# Mutating a nanobody against a SnoaL-like protein

The target is a SnoaL-like domain-containing protein from Actinomycetes.

Target sequence: MNENNKAVRNKELVLHGFTRFAAGDIDVLRTLLAKDFVEHSPGNPSGREAFIAYIAESPVARARLDLKRVVADDEHVMMHYHMTTDDDPRGIAVVDIWRVVDGEIVEHWDVVQPVPEDSQIPHGMF

Starting nanobody (numbered sequentially along the chain): QVQLVESGGGLVQAGGSLRLSCAASGFTDEITGTHWYRQAPGKEREWVAAILSLDGDTHYADSVKGRFTISRDNAKNTVYLQMNSLKPEDTAVYYCNVRVLGSSGRYKQYWGQGTQVTVSA

This is the structural model for those sequences.
């Protein structure tokens, strides 16, 4: 009865991919994404190869990604992290939402919020 | 060659404890997680617990939560399942399952031979 651990296996897959990507291995996406991968994030193309080509030139491919939280169920994995670059050290808060079917990442959404000045976040942003 | 060796099973009275071990060797692909499953006679194999390699986070089936603890010793490449407050319902063959993400992007699973746990009333 594998169904009782599907959320754990989904988290396992996506977390591993995140770590390799954050270490500069962008090609990990080719091993994880379905060929007809569907993207909902504004401006990002759908399709595994188009998505990878686009992401490789995007700030996220060169950013420091500091993972804060991961939540998963039988279909989705949600990752909450702080993204920073040398040009934007305050950075942004990101939630990525990945849909996983049969061990493949098939779909993606995200939510992005710039990190404001400390006075606006008395308990921090994370 | 890849090997998974379980040990630590045995016969124990209800309320007792056992510690299972899963020693892994020969893996060249990156391990993503180690899982324990169990199978009682006449029943389907069921998932029990997992420890994820990335963050060391642990997960448990509802039936064992609070009684079982999974842990890892990286120096020995061994994962443990501490089983406390054992019940007759825990009687089963316990299997270690290791998942790896191969270079082709497909998960491969490896199973141990299993170790018997018998809990008497």
């Amino acid at each position: 009865m594998n169904e009782n651990n599907k959320a754990v296996r989904n988290k396992e897959l996506v977390l591993h991919g995140f770590t390799r990507f954050a270490a500069g291995d962008i090609d990990v996406l080719r091993t994880l994404l379905a060929k007809d991968f569907v993207e909902h994030s504004p401006g990002n193309p759908s399709g595994r190869e188009a998505f990878i080509a686009y992401i490789a030139e995007s700030p996220v491919a060169r950013a420091r990604l500091d993972l804060k939280r991961v939540v998963a169920d039988d279909e989705h994995v949600m990752m909450h992290y702080h993204m920073t670059t040398d040009d934007d050290p305050r950075g942004i808060a990101v939630v990525d939402i990945w849909r996983v079917v049969d061990g493949e990442i098939v779909e993606h959404w995200d939510v992005v919020q710039p990190v404001p000045e400390d006075s606006q976040i008395p308990h921090g942003m994370f | 060659q890849v090997q998974l060796v379980e040990s630590g099973g045995g016969l124990v009275q209800a309320g007792g404890s056992l510690r299972l071990s899963c020693a892994a060797s020969g893996f060249t692909d990156e391990i993503t997680g180690t899982h324990w499953y169990r199978q009682a006679p006449g029943k389907e194999r069921e998932w029990v617990a997992a420890i994820l390699s990335l963050d060391g986070d642990t997960h448990y089936a509802d039936s064992v939560k609070g009684r079982f603890t999974i842990s890892r010793d990286n120096a020995k490449n061994t994962v443990y399942l501490q089983m406390n407050s054992l019940k007759p319902e825990d009687t089963a063959v316990y299997y270690c399952n290791v998942r790896v993400l191969g270079s082709s992007g497909r998960y491969k699973q490896y199973w141990g031979q299993g170790t018997q746990v018998t809990v008497s009333a």

All structures and effects on binding are computed, not measured, and may be mistaken.

## D55N and Y107K

The first mutant carries D55N in the nanobody's CDR2 and Y107K in its CDR3. Neither original residue has known contacts, because the starting design cannot be placed reliably on the target. The mutant underperforms in silico, and the start remains the running best. Its placement is also uncertain, so no contact explains the difference.

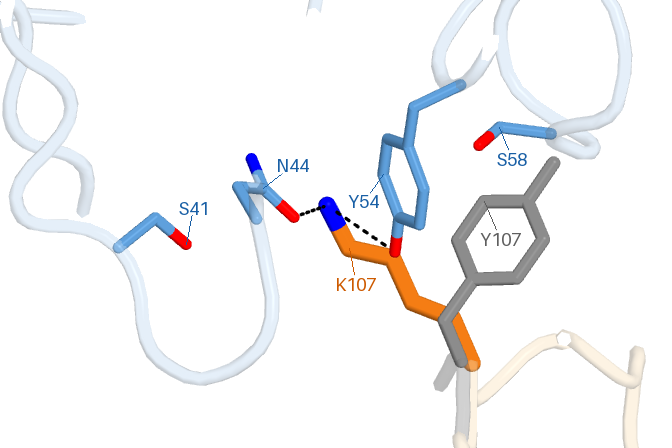
Y107K near target S41, N44, Y54 and S58, with the old binder overlaid on the new pose, the old side chain gray, the new one orange and target residues blue. Dashes in these pictures mark polar contacts in a single prediction; the description keeps to bonds found in a majority of the models.

## T32V and L54A

T32V replaces a CDR1 hydroxyl with a methyl group, and L54A shortens a CDR2 side chain; again the original contacts are unknown. This mutant is expected to be a much stronger binder and becomes the running best. It settles into a defined pose, with V32 against target E12 and H16, and A54 against target L15. Compact nonpolar groups may fit this helical surface well, though neither mutation can be credited alone.

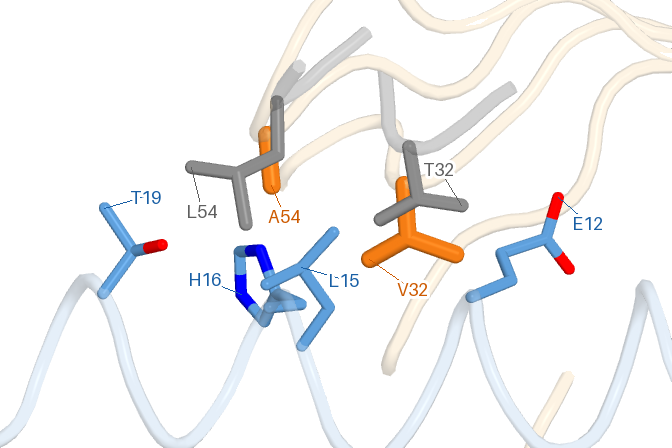
T32V and L54A with target E12, L15, H16 and T19.

## Y107R

In CDR3, Y107 hydrogen-bonds to the backbone of target L13 and lies against target L13 and G103. Replacing it with arginine is predicted to be very harmful. The model no longer settles on a pose. A flexible, charged chain probably cannot stand in for a ring that both covers leucine and positions a hydroxyl.

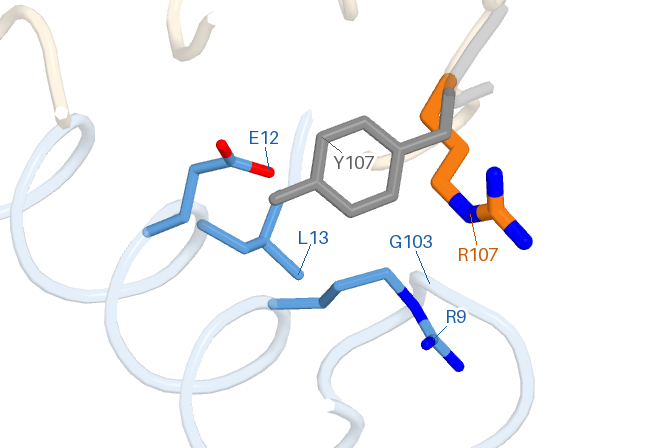
Y107R overlaid on the earlier pose, with target R9, E12, L13 and G103.

## D57G and R106G

D57 in CDR2 forms a salt bridge with target K11, while R106 in CDR3 has no persistent contact. With glycine at both positions, the mutant is far inferior by the score. Its placement becomes unreliable. Loss of the charge pair is a plausible cause, as is added flexibility in either loop.

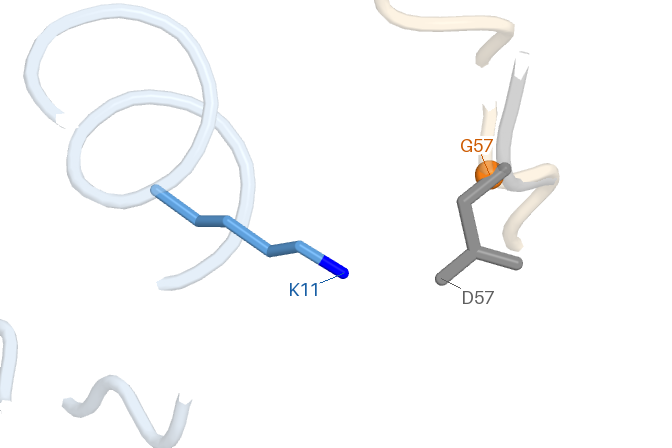
D57G overlaid on the earlier pose, with target K11.

## R106F

This mutation changes the same noncontacting CDR3 arginine to phenylalanine. It is predicted to weaken binding. F106 finds no lasting partner either, and its neighbor Y107 loses the hydrogen bond to the target L13 backbone and the contact with target G103. Position 106 may therefore act indirectly, by shaping the loop.

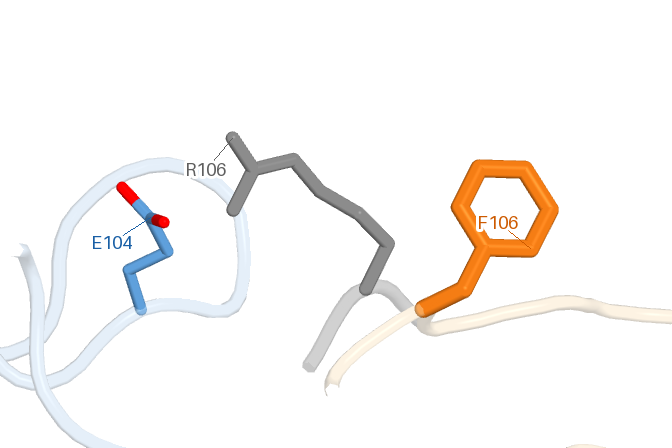
R106F with target E104.

## T34L and D55E

T34 in CDR1 only grazes target E12, and D55 in CDR2 pairs with target K11 while resting on target L15. Lengthening both, to leucine and glutamate, gives a mutant that underperforms badly in silico. No dependable pose remains. Leucine may crowd the helix, or glutamate may carry its charge too far, but the two effects cannot be separated.

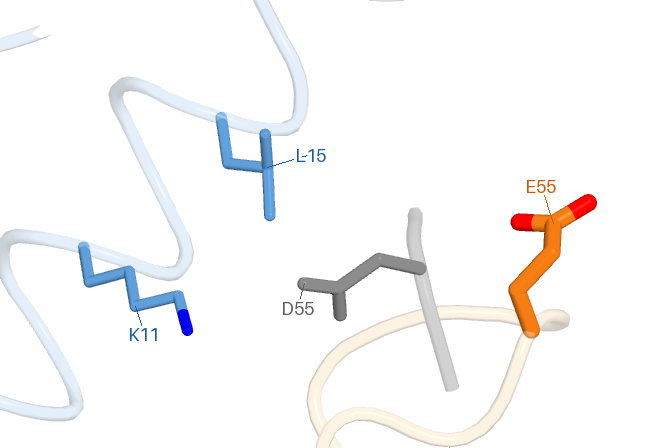
D55E overlaid on the earlier pose, with target K11 and L15.

## H35Y and D57E

H35 in CDR1 hydrogen-bonds to target N5 and E12, and D57 in CDR2 forms its salt bridge with target K11. Together, H35Y and D57E are predicted to weaken binding sharply. The nanobody docks differently: Y35 packs against and hydrogen-bonds to target H16, while E57 just brushes target L13. The original polar contacts seem to depend on side-chain size at one or both positions.

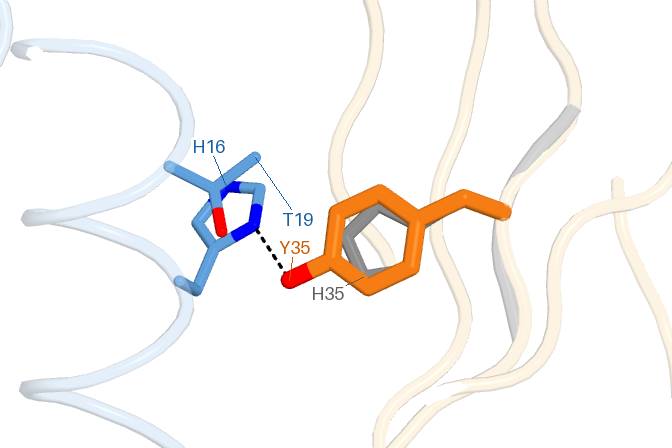
H35Y with target H16 and T19, the old binder overlaid on the new pose.

## A50G and Y107I

A50 in CDR2 lightly touches target V8, and Y107 in CDR3 contacts target L13 and G103. The mutant with glycine and isoleucine in their places is inferior by the score. G50 makes no stable contact. I107 still packs against L13, but it misses G103 and has no hydroxyl for the backbone hydrogen bond. Nonpolar bulk may supply only part of what tyrosine offers, although A50G could share the cost.

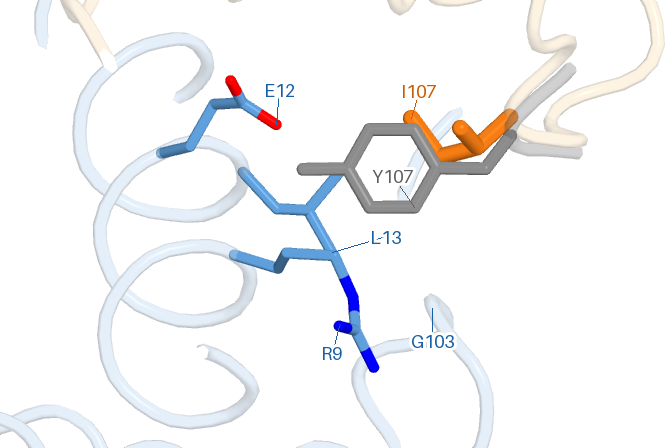
Y107I with target R9, E12, L13 and G103.

## Q109D

Q109, late in CDR3, has no consistent contact with the target. Mutation to aspartate is predicted to be helpful, and this mutant becomes the running best. D109 itself only skims target R9, but nanobody H35 now packs against that arginine, and both H35 and framework Y37 hydrogen-bond to it. The nearby negative charge may help orient R9 toward these partners. That apparently outweighs the packing lost between nanobody E30, R99 and L101 and target H16, E12 and L32, respectively.

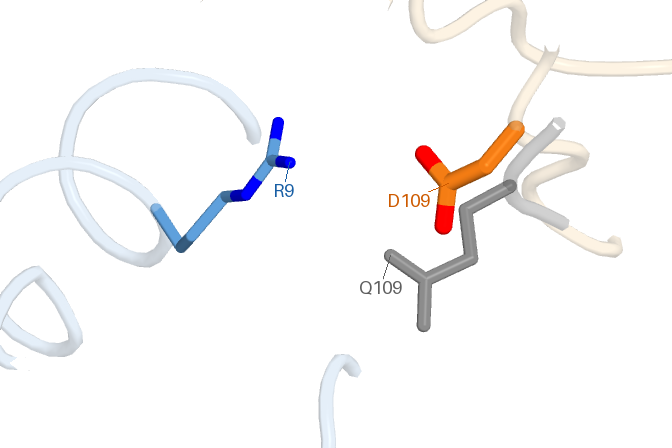
Q109D with target R9.

## L101I and D109Y

Both mutations lie in CDR3, where L101 rests against target H16 and D109 sits at the edge of target R9. The mutant is expected to be a much weaker binder. I101 and Y109 make similar contacts to the residues they replace, and nanobody R99 regains packing against target E12. However, the hydrogen bonds from nanobody E30 to target H16 and from nanobody H35 to target R9 disappear. The latter loss fits a supporting role for the charge at 109, though isoleucine's branching may also matter.

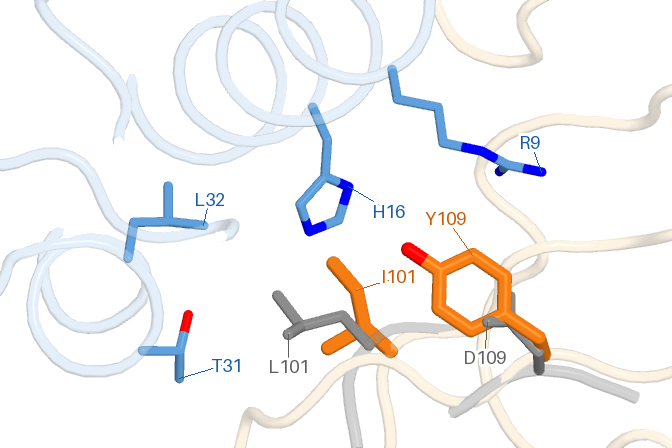
L101I and D109Y with target R9, H16, T31 and L32.

## E30D

E30 in CDR1 hydrogen-bonds to target H16 and forms a salt bridge with target R20. Shortening it to aspartate is predicted to be harmless but no help, so the running best is unchanged. D30 keeps the salt bridge and trades the hydrogen bond for packing against H16, while nanobody L101 again reaches target L32. Either acid appears able to serve R20.

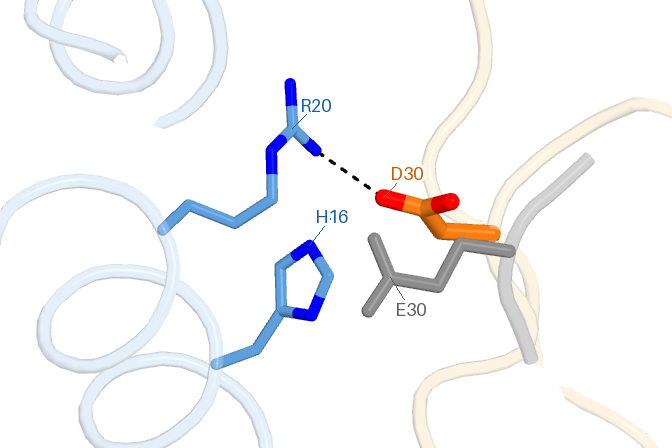
E30D with target H16 and R20.

## H35L

In the running best, CDR1 residue H35 hydrogen-bonds to target R9 and E12 and also packs against R9. With leucine there, the mutant underperforms by a wide margin in silico. It cannot be placed with confidence. Leucine is similar in size but has no polar side-chain atoms, so it probably leaves these charged target residues short of partners.

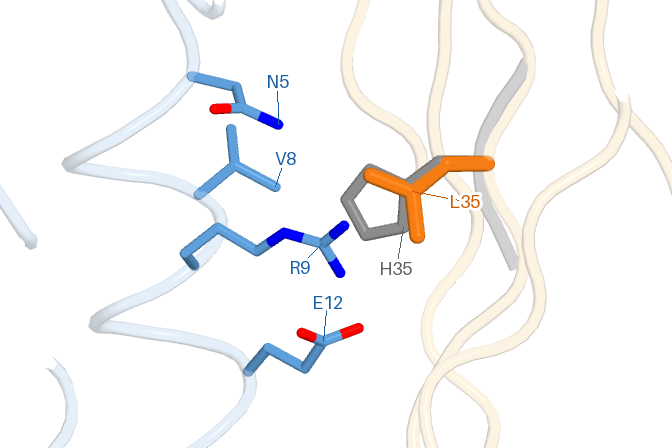
H35L overlaid on the earlier pose, with target N5, V8, R9 and E12.

## E30D and L101F

E30D returns, now with L101F in CDR3. Beforehand, E30 engages target H16 and R20, and L101 touches only H16. The pair is predicted to strengthen binding, and both mutations enter the running best. D30 retains the R20 salt bridge, while F101 spreads across target H16, R20, V28 and T31. Target T31 also gains a hydrogen bond with the nanobody G105 backbone and packing from Y107, and framework W47 reaches target N4. Since E30D alone makes little difference, the gain probably comes from the broad ring bridging neighboring target helices.

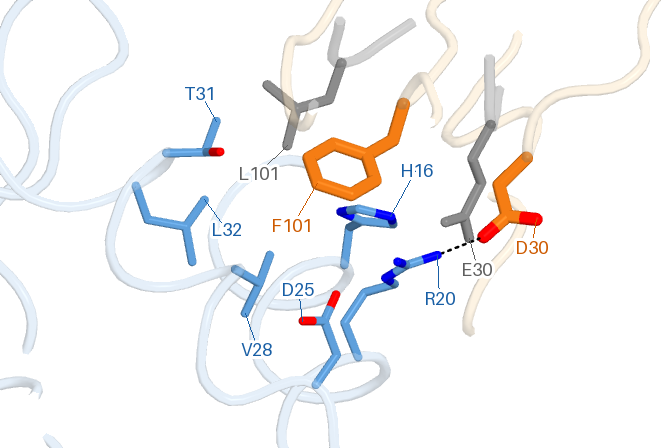
L101F and E30D with target H16, R20, D25, V28, T31 and L32.

## D30P and G105D

D30 in CDR1 pairs with target R20, and the backbone of G105 in CDR3 hydrogen-bonds to target T31. Substituting proline and aspartate, respectively, is predicted to be harmful. Neither new residue holds a contact, and the pose shifts. Nanobody F101 moves from target R20 toward L13, nanobody D55 leaves target L15, and nanobody R99 loses its salt bridge with target E12. Removing the acid at 30, restricting the loop at 105, or both could be responsible.

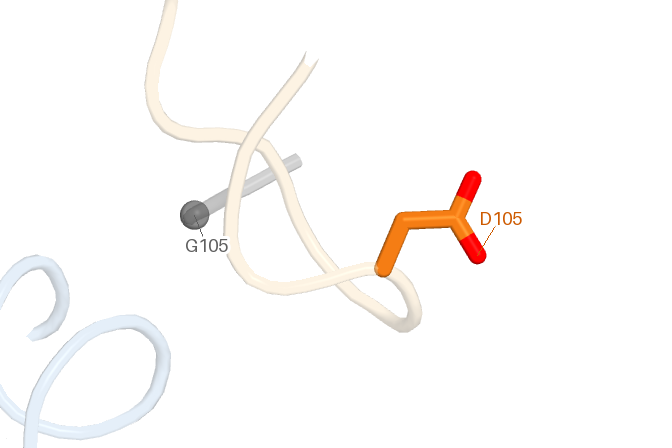
G105D, with the old binder overlaid on the new pose and no target residue close enough to draw.

## H35N and L52E

H35 in CDR1 bonds to target R9 and E12, and L52 in CDR2 lies against target K11 and E12. The mutant with asparagine at 35 and glutamate at 52 is far inferior by the score. N35 keeps only the E12 hydrogen bond, while E52 packs as leucine does but brings a negative charge close to E12. Nanobody Y37 and N97 also lose their hydrogen bonds to R9. New contacts, including a salt bridge from nanobody D109 to R9, do not compensate. Charge repulsion and the disrupted bonding around R9 are both plausible causes.

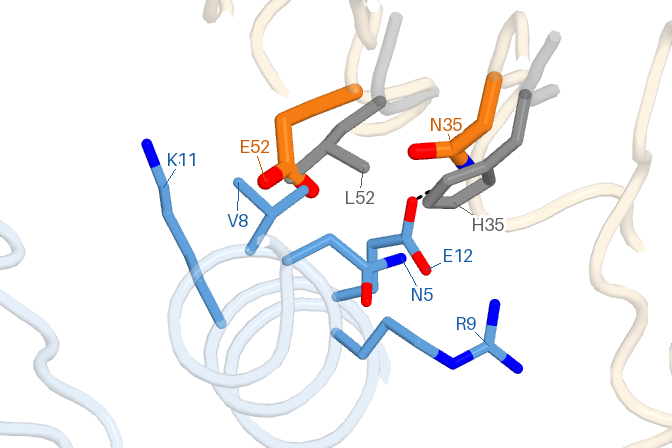
L52E and H35N with target N5, V8, R9, K11 and E12.

## G33K

G33 in CDR1 makes only glancing contact with target E12. Lysine at this position is predicted to weaken binding greatly. The mutant has no trustworthy pose. Although lysine could in principle pair with E12, there may be no room for it, or the loop may need glycine's backbone freedom.

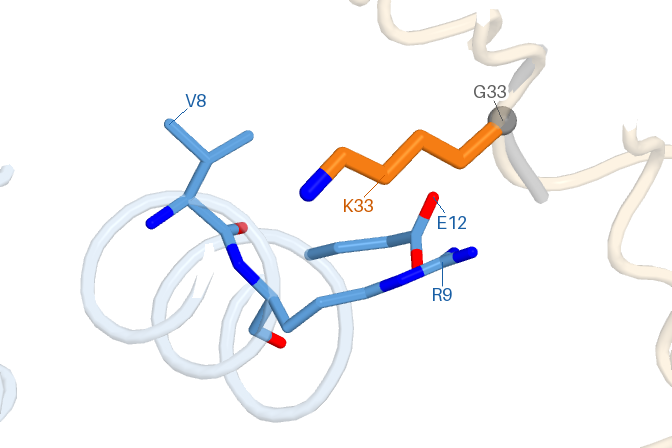
G33K overlaid on the earlier pose, with target V8, R9 and E12.

## The best design

The best design overall carries E30D, T32V, L54A, L101F and Q109D. It has a confidently modelled interface and far outperforms the start in silico.

Final sequence: QVQLVESGGGLVQAGGSLRLSCAASGFTDDIVGTHWYRQAPGKEREWVAAILSADGDTHYADSVKGRFTISRDNAKNTVYLQMNSLKPEDTAVYYCNVRVFGSSGRYKDYWGQGTQVTVSA

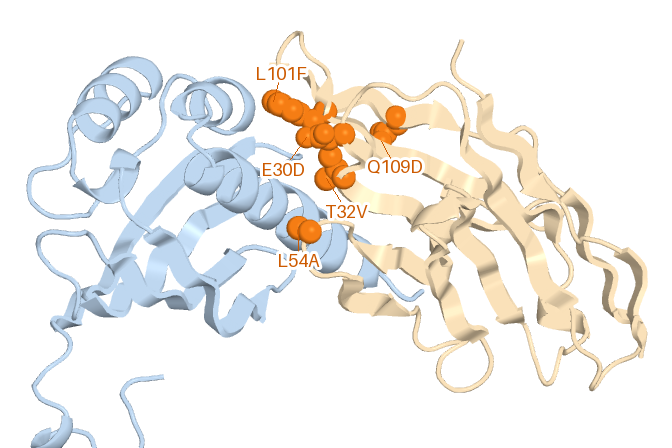
The final complex, with the target pale blue, the nanobody pale orange and side chains that differ from the start as orange spheres.

## What the target wants from a binder

The predictions favor a binder that follows the target's helical face from N4 to R20 and extends onto V28, T31 and L32. Around target R9 and E12 they favor polar partners: nanobody H35 bonds to both, Y37 and N97 bond to R9, and R99 pairs with E12. An aspartate at 109 appears to support this arrangement. Target K11 is met by nanobody D55 and D57, and target R20 by either acid at 30.

Packing comes from compact nonpolar residues, with nanobody V32 on target E12 and H16, A54 on L15, and L52 on K11 and E12. Broader surfaces suit aromatic rings. Nanobody F101 spans target H16, R20, V28 and T31; Y107 covers L13, H16, T31 and L32 and hydrogen-bonds to H16; and W47 lies over N4, N5 and V8.

The clearest things to avoid, each tested alone, are leucine at nanobody position 35, arginine at 107, lysine at 33 and phenylalanine at 106. With less certainty, because they come from paired mutations, the predictions also disfavor an acid beside target E12, lengthening or removing the aspartates that face target K11, and replacing nanobody G105.